# Designing a minibinder against an HxlR family regulator

The chemical problem on this HxlR family transcriptional regulator from Acetobacteraceae is a mixed surface. Leucine, isoleucine, valine and methionine side chains on neighboring helices lie beside glutamates, basic residues and a proline-bearing loop. A binder has to cover the nonpolar area while accommodating polar groups that pay a price for leaving water.

Target sequence: MSERSTPPRPLTKEQATRPAMTGSCNQNEVLTRLGDKWTIMVMLQLATAPDRRLRFSAIRREVGGISQRMLTVTLRMLERNGLVIRHYFAEVPPRVEYEMSPLGYSLVPTLENFSAWIAANWQNMEDARQQYDRGP

Starting minibinder, 63 residues: MSSVKRELEEFKEAERKSPDPQERRMIRKYLKVLKKVPPEDLEEEIKVGKRLVRIYRVFKNLN

Predicted structure:
Amino acid sequence: MSERSTPPRPLTKEQATRPAMTGSCNQNEVLTRLGDKWTIMVMLQLATAPDRRLRFSAIRREVGGISQRMLTVTLRMLERNGLVIRHYFAEVPPRVEYEMSPLGYSLVPTLENFSAWIAANWQNMEDARQQYDRGP
Amino acid sequence: MSSVKRELEEFKEAERKSPDPQERRMIRKYLKVLKKVPPEDLEEEIKVGKRLVRIYRVFKNLN
Repeated sequence: MSERSTPPRPLTKEQATRPAMTGSCNQNEVLTRLGDKWTIMVMLQLATAPDRRLRFSAIRREVGGISQRMLTVTLRMLERNGLVIRHYFAEVPPRVEYEMSPLGYSLVPTLENFSAWIAANWQNMEDARQQYDRGP
Repeated sequence: MSSVKRELEEFKEAERKSPDPQERRMIRKYLKVLKKVPPEDLEEEIKVGKRLVRIYRVFKNLN
């Protein structure tokens, strides 16, 4: 049985009932960054990695177009929020690899539902934006 | 199973039909993941792969 088929670890009762956004918006970097293209592309590359782990340089190459600074910030945010696991091997030279955590995998269905809503409503949103832009 | 075989063929066809080189590469890499998946998990893992492609398709157009 693979870890991907294992149900995600449920939030604790306390975690599930806390408002995620109230009074700490700058501490809720997931809410700020999760819809960001770079964050999503990094997660997709980790989720599709054949060996489940990728080095920094491999992620940067596979995502394409992401700067080293942006990838550093993105991976740090993902690690800080438990969505990515950073593996450090004290070799010479040191080796660091990244892996999507079970919590990170549990986010995939939510992202799909969000993406599906966007795809289904893209034209409606574009029409509304055009009407707004034509306003007085 | 027949449904698993059809699901897998649909995923492979998605690669062949995609005009997006990055999407095709992503599907090819995930097919390698599927080769390592035990048979009892395969149908669910194919569904995960299809989800990942759908997410990618929405977000690839953002700047």

None of these binders has been made or assayed, so all structures and outcomes are computed predictions.

In the starting model, the binder's third helix lies across the target's nonpolar residues, from Ile40 and Leu44 to Val108 and Ile118. Its second helix meets the target's Gln45, Thr48, Pro50 and Glu62. A script chooses the replacements, and each candidate is built from and compared with the incumbent, the best design so far.

## The surface around the target's Met41 and Ile118

The first candidate combines E45D, Y56V and V58W, and is predicted to bind far worse. In the starting design, binder Glu45 pairs with target Arg4, binder Tyr56 covers target Met41 and Leu44, and binder Val58 meets target Ser115 and Ile118. The candidate has no reliable placement on the target. Lost coverage from the smaller valine and crowding by tryptophan are both plausible causes.

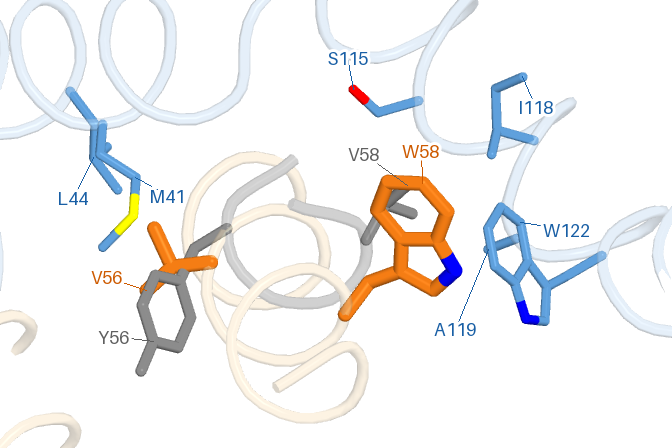
V58W and Y56V near target Met41, Leu44, Ser115 and Ile118, with old side chains in gray, new ones in orange and target residues in blue. These views use one predicted model apiece and draw its polar contacts as dashes; some don't hold up in repeat predictions, and the text doesn't count them.

With K36N, Y56W and K60W, predicted affinity is lower. Asparagine cannot keep the salt bridge from binder Lys36 to target Asp51. Tryptophans replace binder Tyr56 and Lys60, the latter only grazing target Lys37 and Met41. The binding geometry becomes uncertain, so there is no evidence that the larger rings find room.

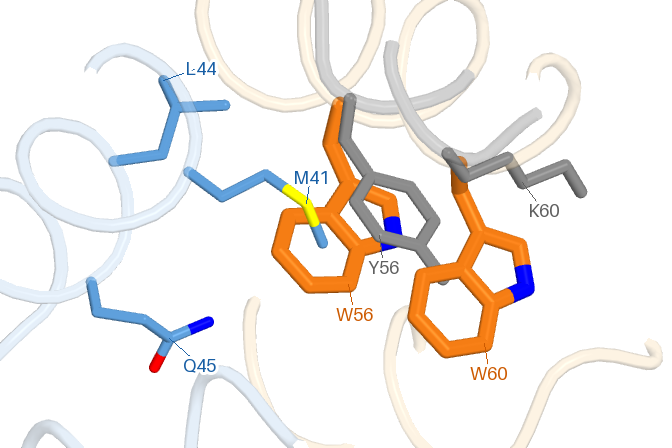
Y56W and K60W beside target Met41, Leu44 and Gln45.

Q22I together with V58F makes the modelled interaction stronger. Binder residue 22 remains at the fringe of target Gln45, Glu62 and Val63. Binder Phe58 meets target Ser115 and Ile118 as valine did, and its broader face may bury more surface, although the two replacements are not separated. Elsewhere, binder Ile55 gains target Val108 and the backbone of binder Lys60 hydrogen-bonds to target Lys37, while contacts with target Thr48 and Phe114 are lost. This candidate becomes the incumbent.

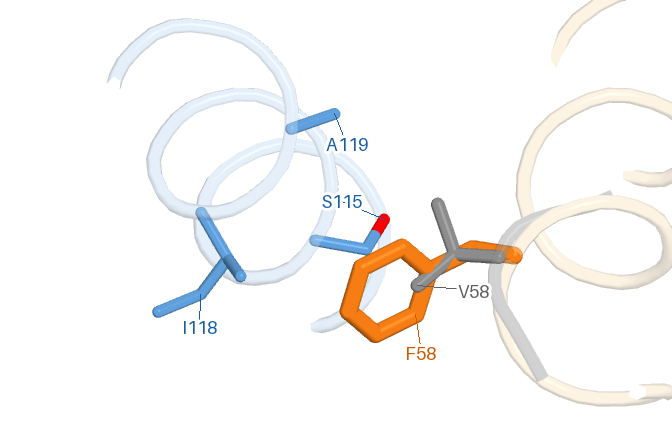
V58F beside target Ser115, Ile118 and Ala119.

## The target's Glu62, Glu112 and Ile40

A candidate carrying M26L, K29D and F58V is predicted to bind much worse. Binder Leu26 sits more closely against target Gln45 and Thr48 than methionine did. However, binder Asp29 gives up lysine's hydrogen bond to target Gln45 and salt bridge to target Glu62, leaving negative charge beside that glutamate. Repulsion is a likely contributor, as is the return to a smaller side chain at binder position 58.

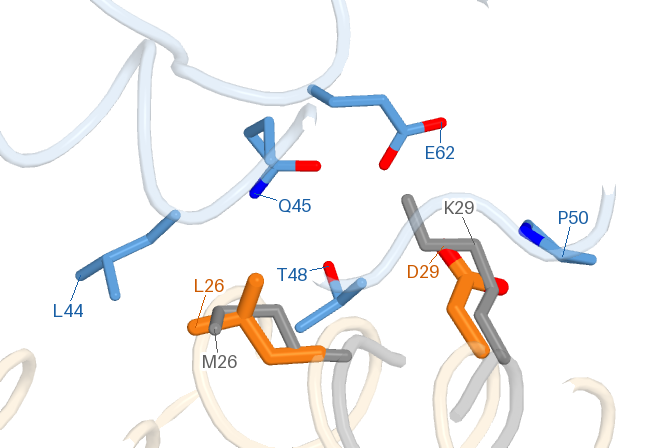
K29D and M26L among target Leu44, Gln45, Thr48, Pro50 and Glu62.

Predicted affinity is higher with E23F, R51M and F59Y. Binder residue 23 has no persistent target contact in either form. Binder Met51 loses arginine's salt bridge to target Glu112 but lies against target Pro109 as well as Val108 and Glu112, which suggests that a flexible nonpolar chain suits this patch. Binder Tyr59 rests on target Ile40, as phenylalanine did. Binder Met26 also regains target Thr48, while the salt bridge to target Asp51 disappears. All three replacements pass into the new incumbent.

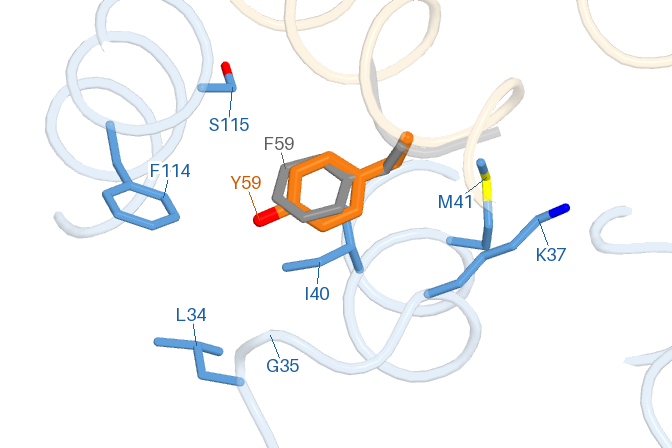
F59Y among target Leu34, Gly35, Lys37, Ile40, Met41 and Phe114.

The modelled interaction gets far weaker with K29R, L52I and Y59F. These alter the binder lysine that bonds to target Gln45 and Glu62, the leucine against target Leu44, Ala47 and Val108, and the tyrosine on target Ile40. Each replacement is chemically conservative, yet the binder no longer settles into a dependable position. This candidate alone cannot show which is responsible.

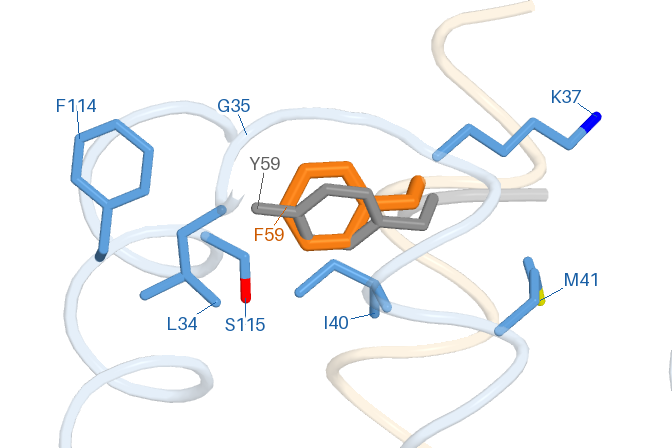
Y59F laid onto the earlier design's pose, near target Lys37, Ile40, Met41 and Phe114.

## The binder's first and second helices

E15R leaves predicted affinity essentially unchanged. Neither glutamate nor arginine at this position in the binder's first helix holds a target contact, which probably explains why the charge reversal matters so little. Binder lysines gain contacts with target Pro50 and binder Val48 loses target Tyr105, with no clear net effect. The incumbent stays.

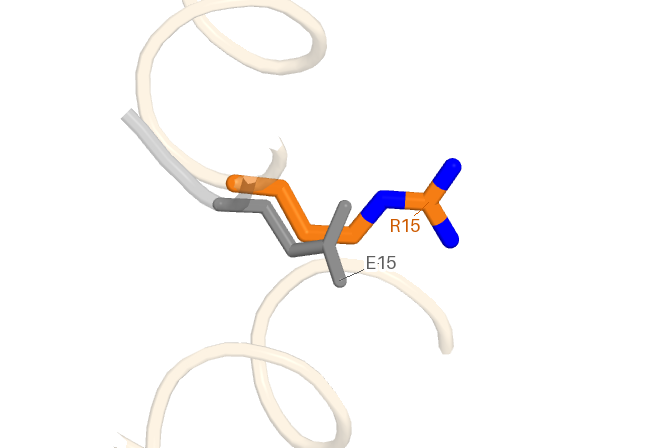
E15R, with no target residue close enough to be drawn.

The Y30D candidate is predicted to bind worse. Binder Tyr30 lies against target Thr48, whereas aspartate leaves that contact and forms a salt bridge with target Arg4. An exposed ion pair near the target's amino terminus seems a poor substitute for the ring, even with binder Lys36 again pairing with target Asp51.

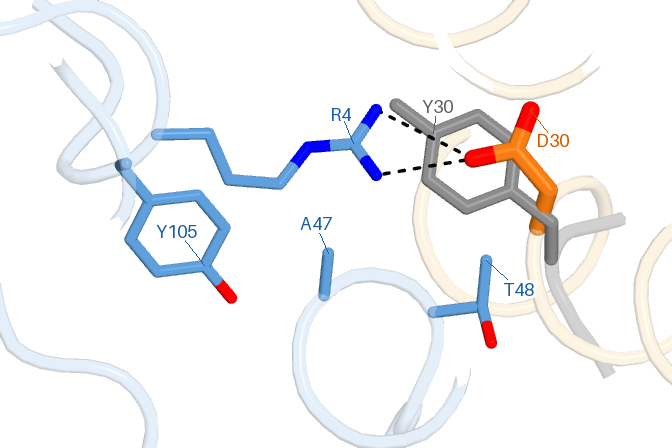
Y30D near target Arg4, Ala47, Thr48 and Tyr105.

## The target's Leu44 and its surroundings

For V33A, I55V and Y56F together, predicted affinity is much lower. Each trims a binder residue in contact with the target: Val33 at target Pro50, Ile55 among target Leu44, Val108, Leu111 and Glu112, and Tyr56 over target Met41 and Leu44. Several small losses of fit may add up, but the candidate's placement is too uncertain to check this.

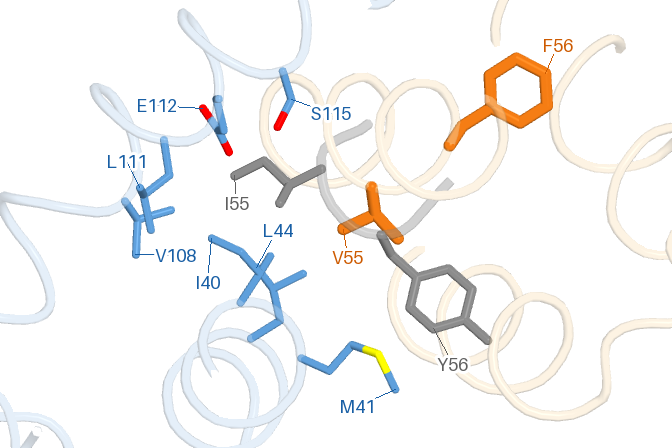
I55V and Y56F near target Met41, Leu44, Val108, Leu111 and Glu112.

Y59F on its own makes the modelled interaction far weaker. Removing the hydroxyl from the binder ring on target Ile40 leaves no trustworthy bound arrangement, so this replacement could account for the loss with K29R, L52I and Y59F. The contacts do not explain it: the tyrosine shows no hydrogen bond to the target, and earlier incumbents bind in the models with phenylalanine here. The preference may depend on the surrounding binder sequence.

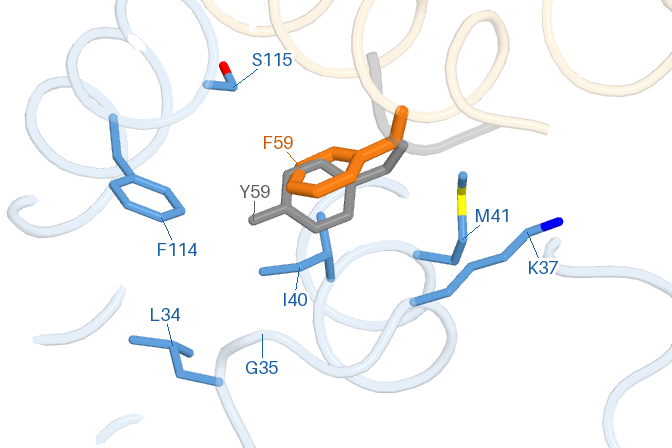
Y59F laid onto the earlier design's pose, beside target Gly35, Lys37, Ile40 and Phe114.

The pair E45D and Y56S is predicted to bind far worse, and no well-defined complex emerges. Binder Glu45 only brushes target Arg52 and Tyr105 in the incumbent, whereas binder Tyr56 covers target Met41 and Leu44. Exchanging that ring for a small polar serine is the likelier cause, though the shorter acid may contribute.

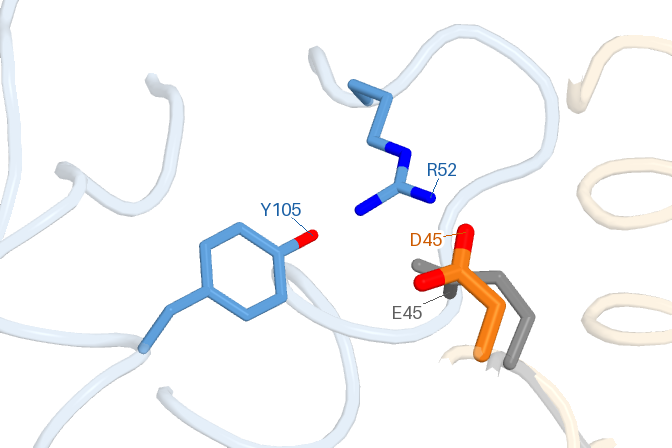
E45D near target Arg52 and Tyr105.

## The target's Glu112 and Thr48 flanks

Combining E45I, M51K and R54Y lowers predicted affinity. Binder Ile45 has no lasting target contact. Binder Lys51 forms a salt bridge with target Glu112 but loses methionine's contact with target Pro109. Binder Tyr54 surrenders arginine's bridge to the same glutamate and spreads onto target Ser115 and Ala116. The incumbent's arrangement, nonpolar at 51 and charged at 54, appears more suitable than the reverse.

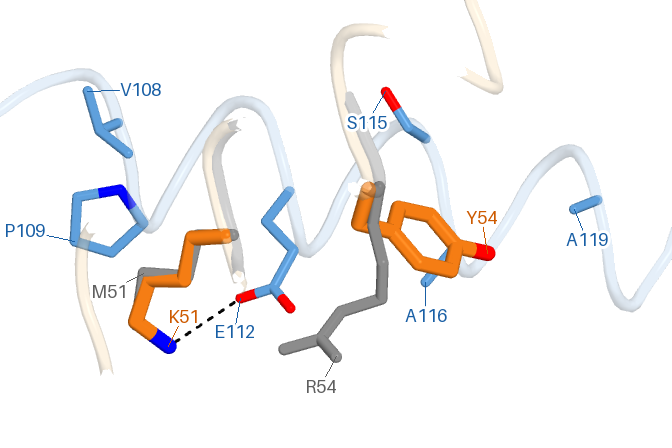
M51K and R54Y along target Val108, Pro109, Glu112, Ser115 and Ala116.

With M26R and K36W, the modelled interaction weakens sharply. Binder Met26 lies against target Thr48 in the incumbent, and binder Lys36 has no stable partner. Putting a charged group in methionine's place may carry a desolvation cost, but the candidate cannot be positioned reliably and the tryptophan may share the blame.

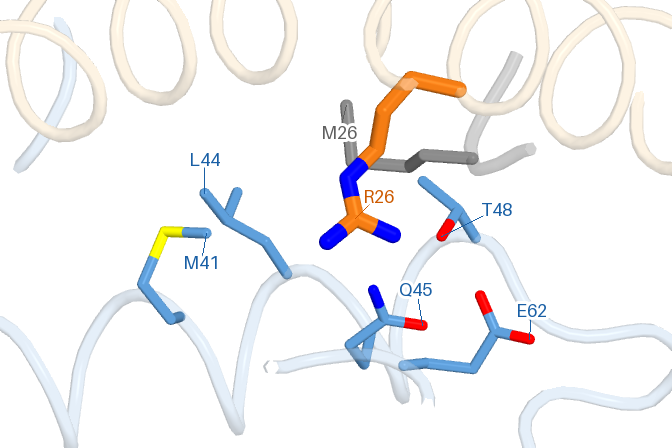
M26R near target Leu44, Gln45, Thr48 and Glu62.

R54Y, I55V and F58A give a far lower predicted affinity. Together they remove the binder's salt bridge to target Glu112, shorten the side chain against target Leu44 and Leu111, and take the ring away from target Ser115 and Ile118. No convincing binding mode remains, consistent with this stretch of the third helix being an anchor.

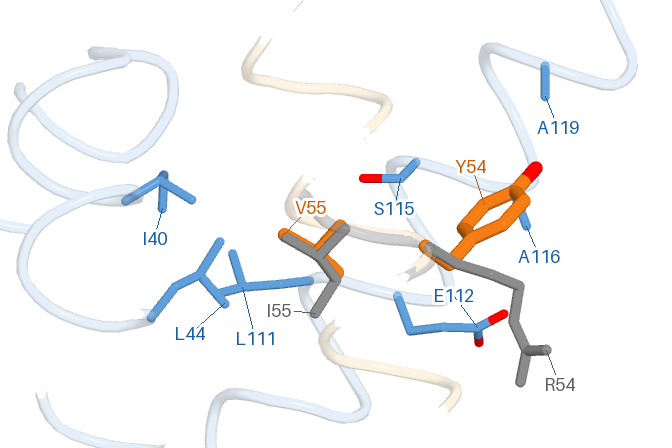
I55V and R54Y near target Leu44, Leu111, Glu112 and Ser115.

## The target's Ile40 and Leu44

The candidate with R54K and Y59T is predicted to bind much worse. Binder Lys54 preserves both the close contact and the salt bridge with target Glu112. Binder Thr59 touches target Lys37 and Met41 in addition to Ile40, so lost partners do not explain the drop. Threonine may fill the space less well than a ring, and it is a poorer helix former, but its effect is not isolated.

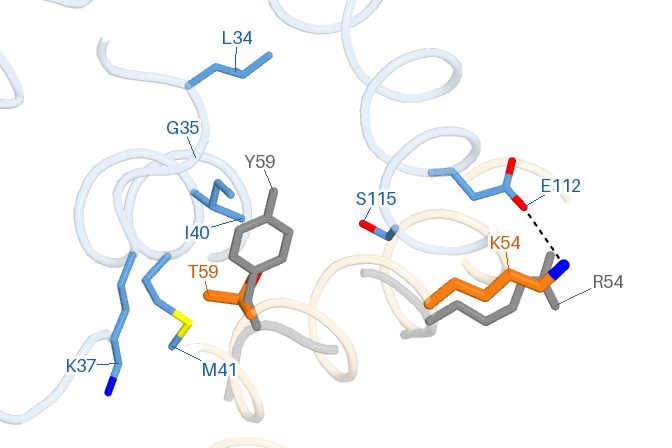
Y59T and R54K with target Lys37, Ile40, Met41 and Glu112.

The L52I candidate is predicted to bind better. Binder Leu52 meets target Leu44, Ala47 and Val108, while isoleucine keeps Leu44 and exchanges the other two for Thr48. Binder Lys29 gains a hydrogen bond to the backbone of target Gln45 and a contact with target Pro50, and binder Arg25 lies closer against target Glu62. Since the two side chains are isomers, the branching probably helps the binder seat itself differently. L52I is carried forward, and its earlier appearance alongside Y59F evidently says little about its own effect.

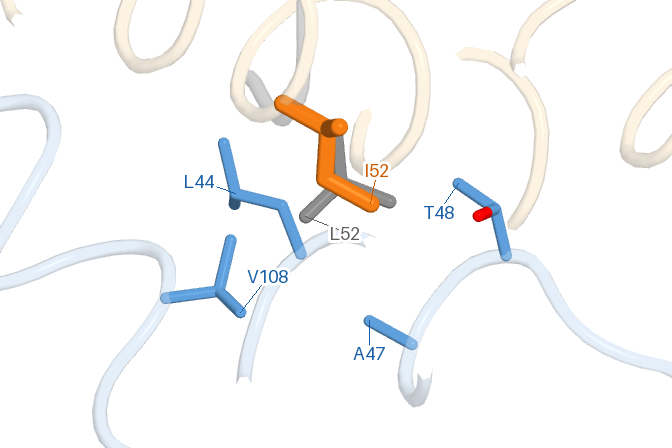
L52I among target Leu44, Ala47, Thr48 and Val108.

## What the target asks of a binder

The best design overall carries Q22I, E23F, R51M, L52I, V58F and F59Y. It is predicted to bind far better than the starting design, with a confidently modelled interface.

Final sequence: MSSVKRELEEFKEAERKSPDPIFRRMIRKYLKVLKKVPPEDLEEEIKVGKMIVRIYRFYKNLN

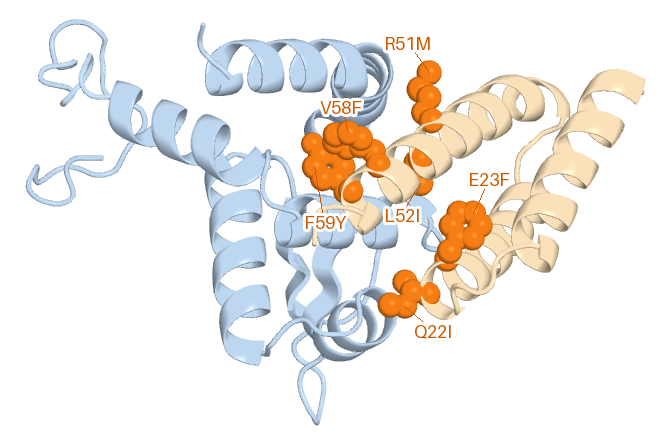
The final complex, with the target in pale blue, the binder in pale orange and side chains that differ from the start as orange spheres.

The predictions favor a largely nonpolar face on the binder's third helix: Met51 at target Val108 and Pro109, Ile52 at target Leu44 and Thr48, and Ile55 between target Leu44 and Leu111. Aromatic binder residues extend it, with Tyr56 over target Met41 and Leu44, Phe58 at target Ser115 and Ile118, and Tyr59 on target Ile40. On the binder's second helix, Met26 and Tyr30 cover target Thr48, and Val33 meets target Pro50.

Around this core, the models favor basic binder residues: Arg25 pairs with target Glu62, Arg54 pairs with target Glu112, and Lys29 hydrogen-bonds to target Gln45 and Thr48. Binder Glu45 adds bonds to target Arg52 and Tyr105.

Single replacements support binder Tyr30, Ile52 and Tyr59 directly, while the other preferences rest on combined replacements or on contacts alone. On that weaker evidence, the predictions discourage replacing binder Tyr56, shrinking binder residues 55 or 58, and placing an acid beside target Glu62. They also argue against giving up nonpolar contact merely to gain a salt bridge.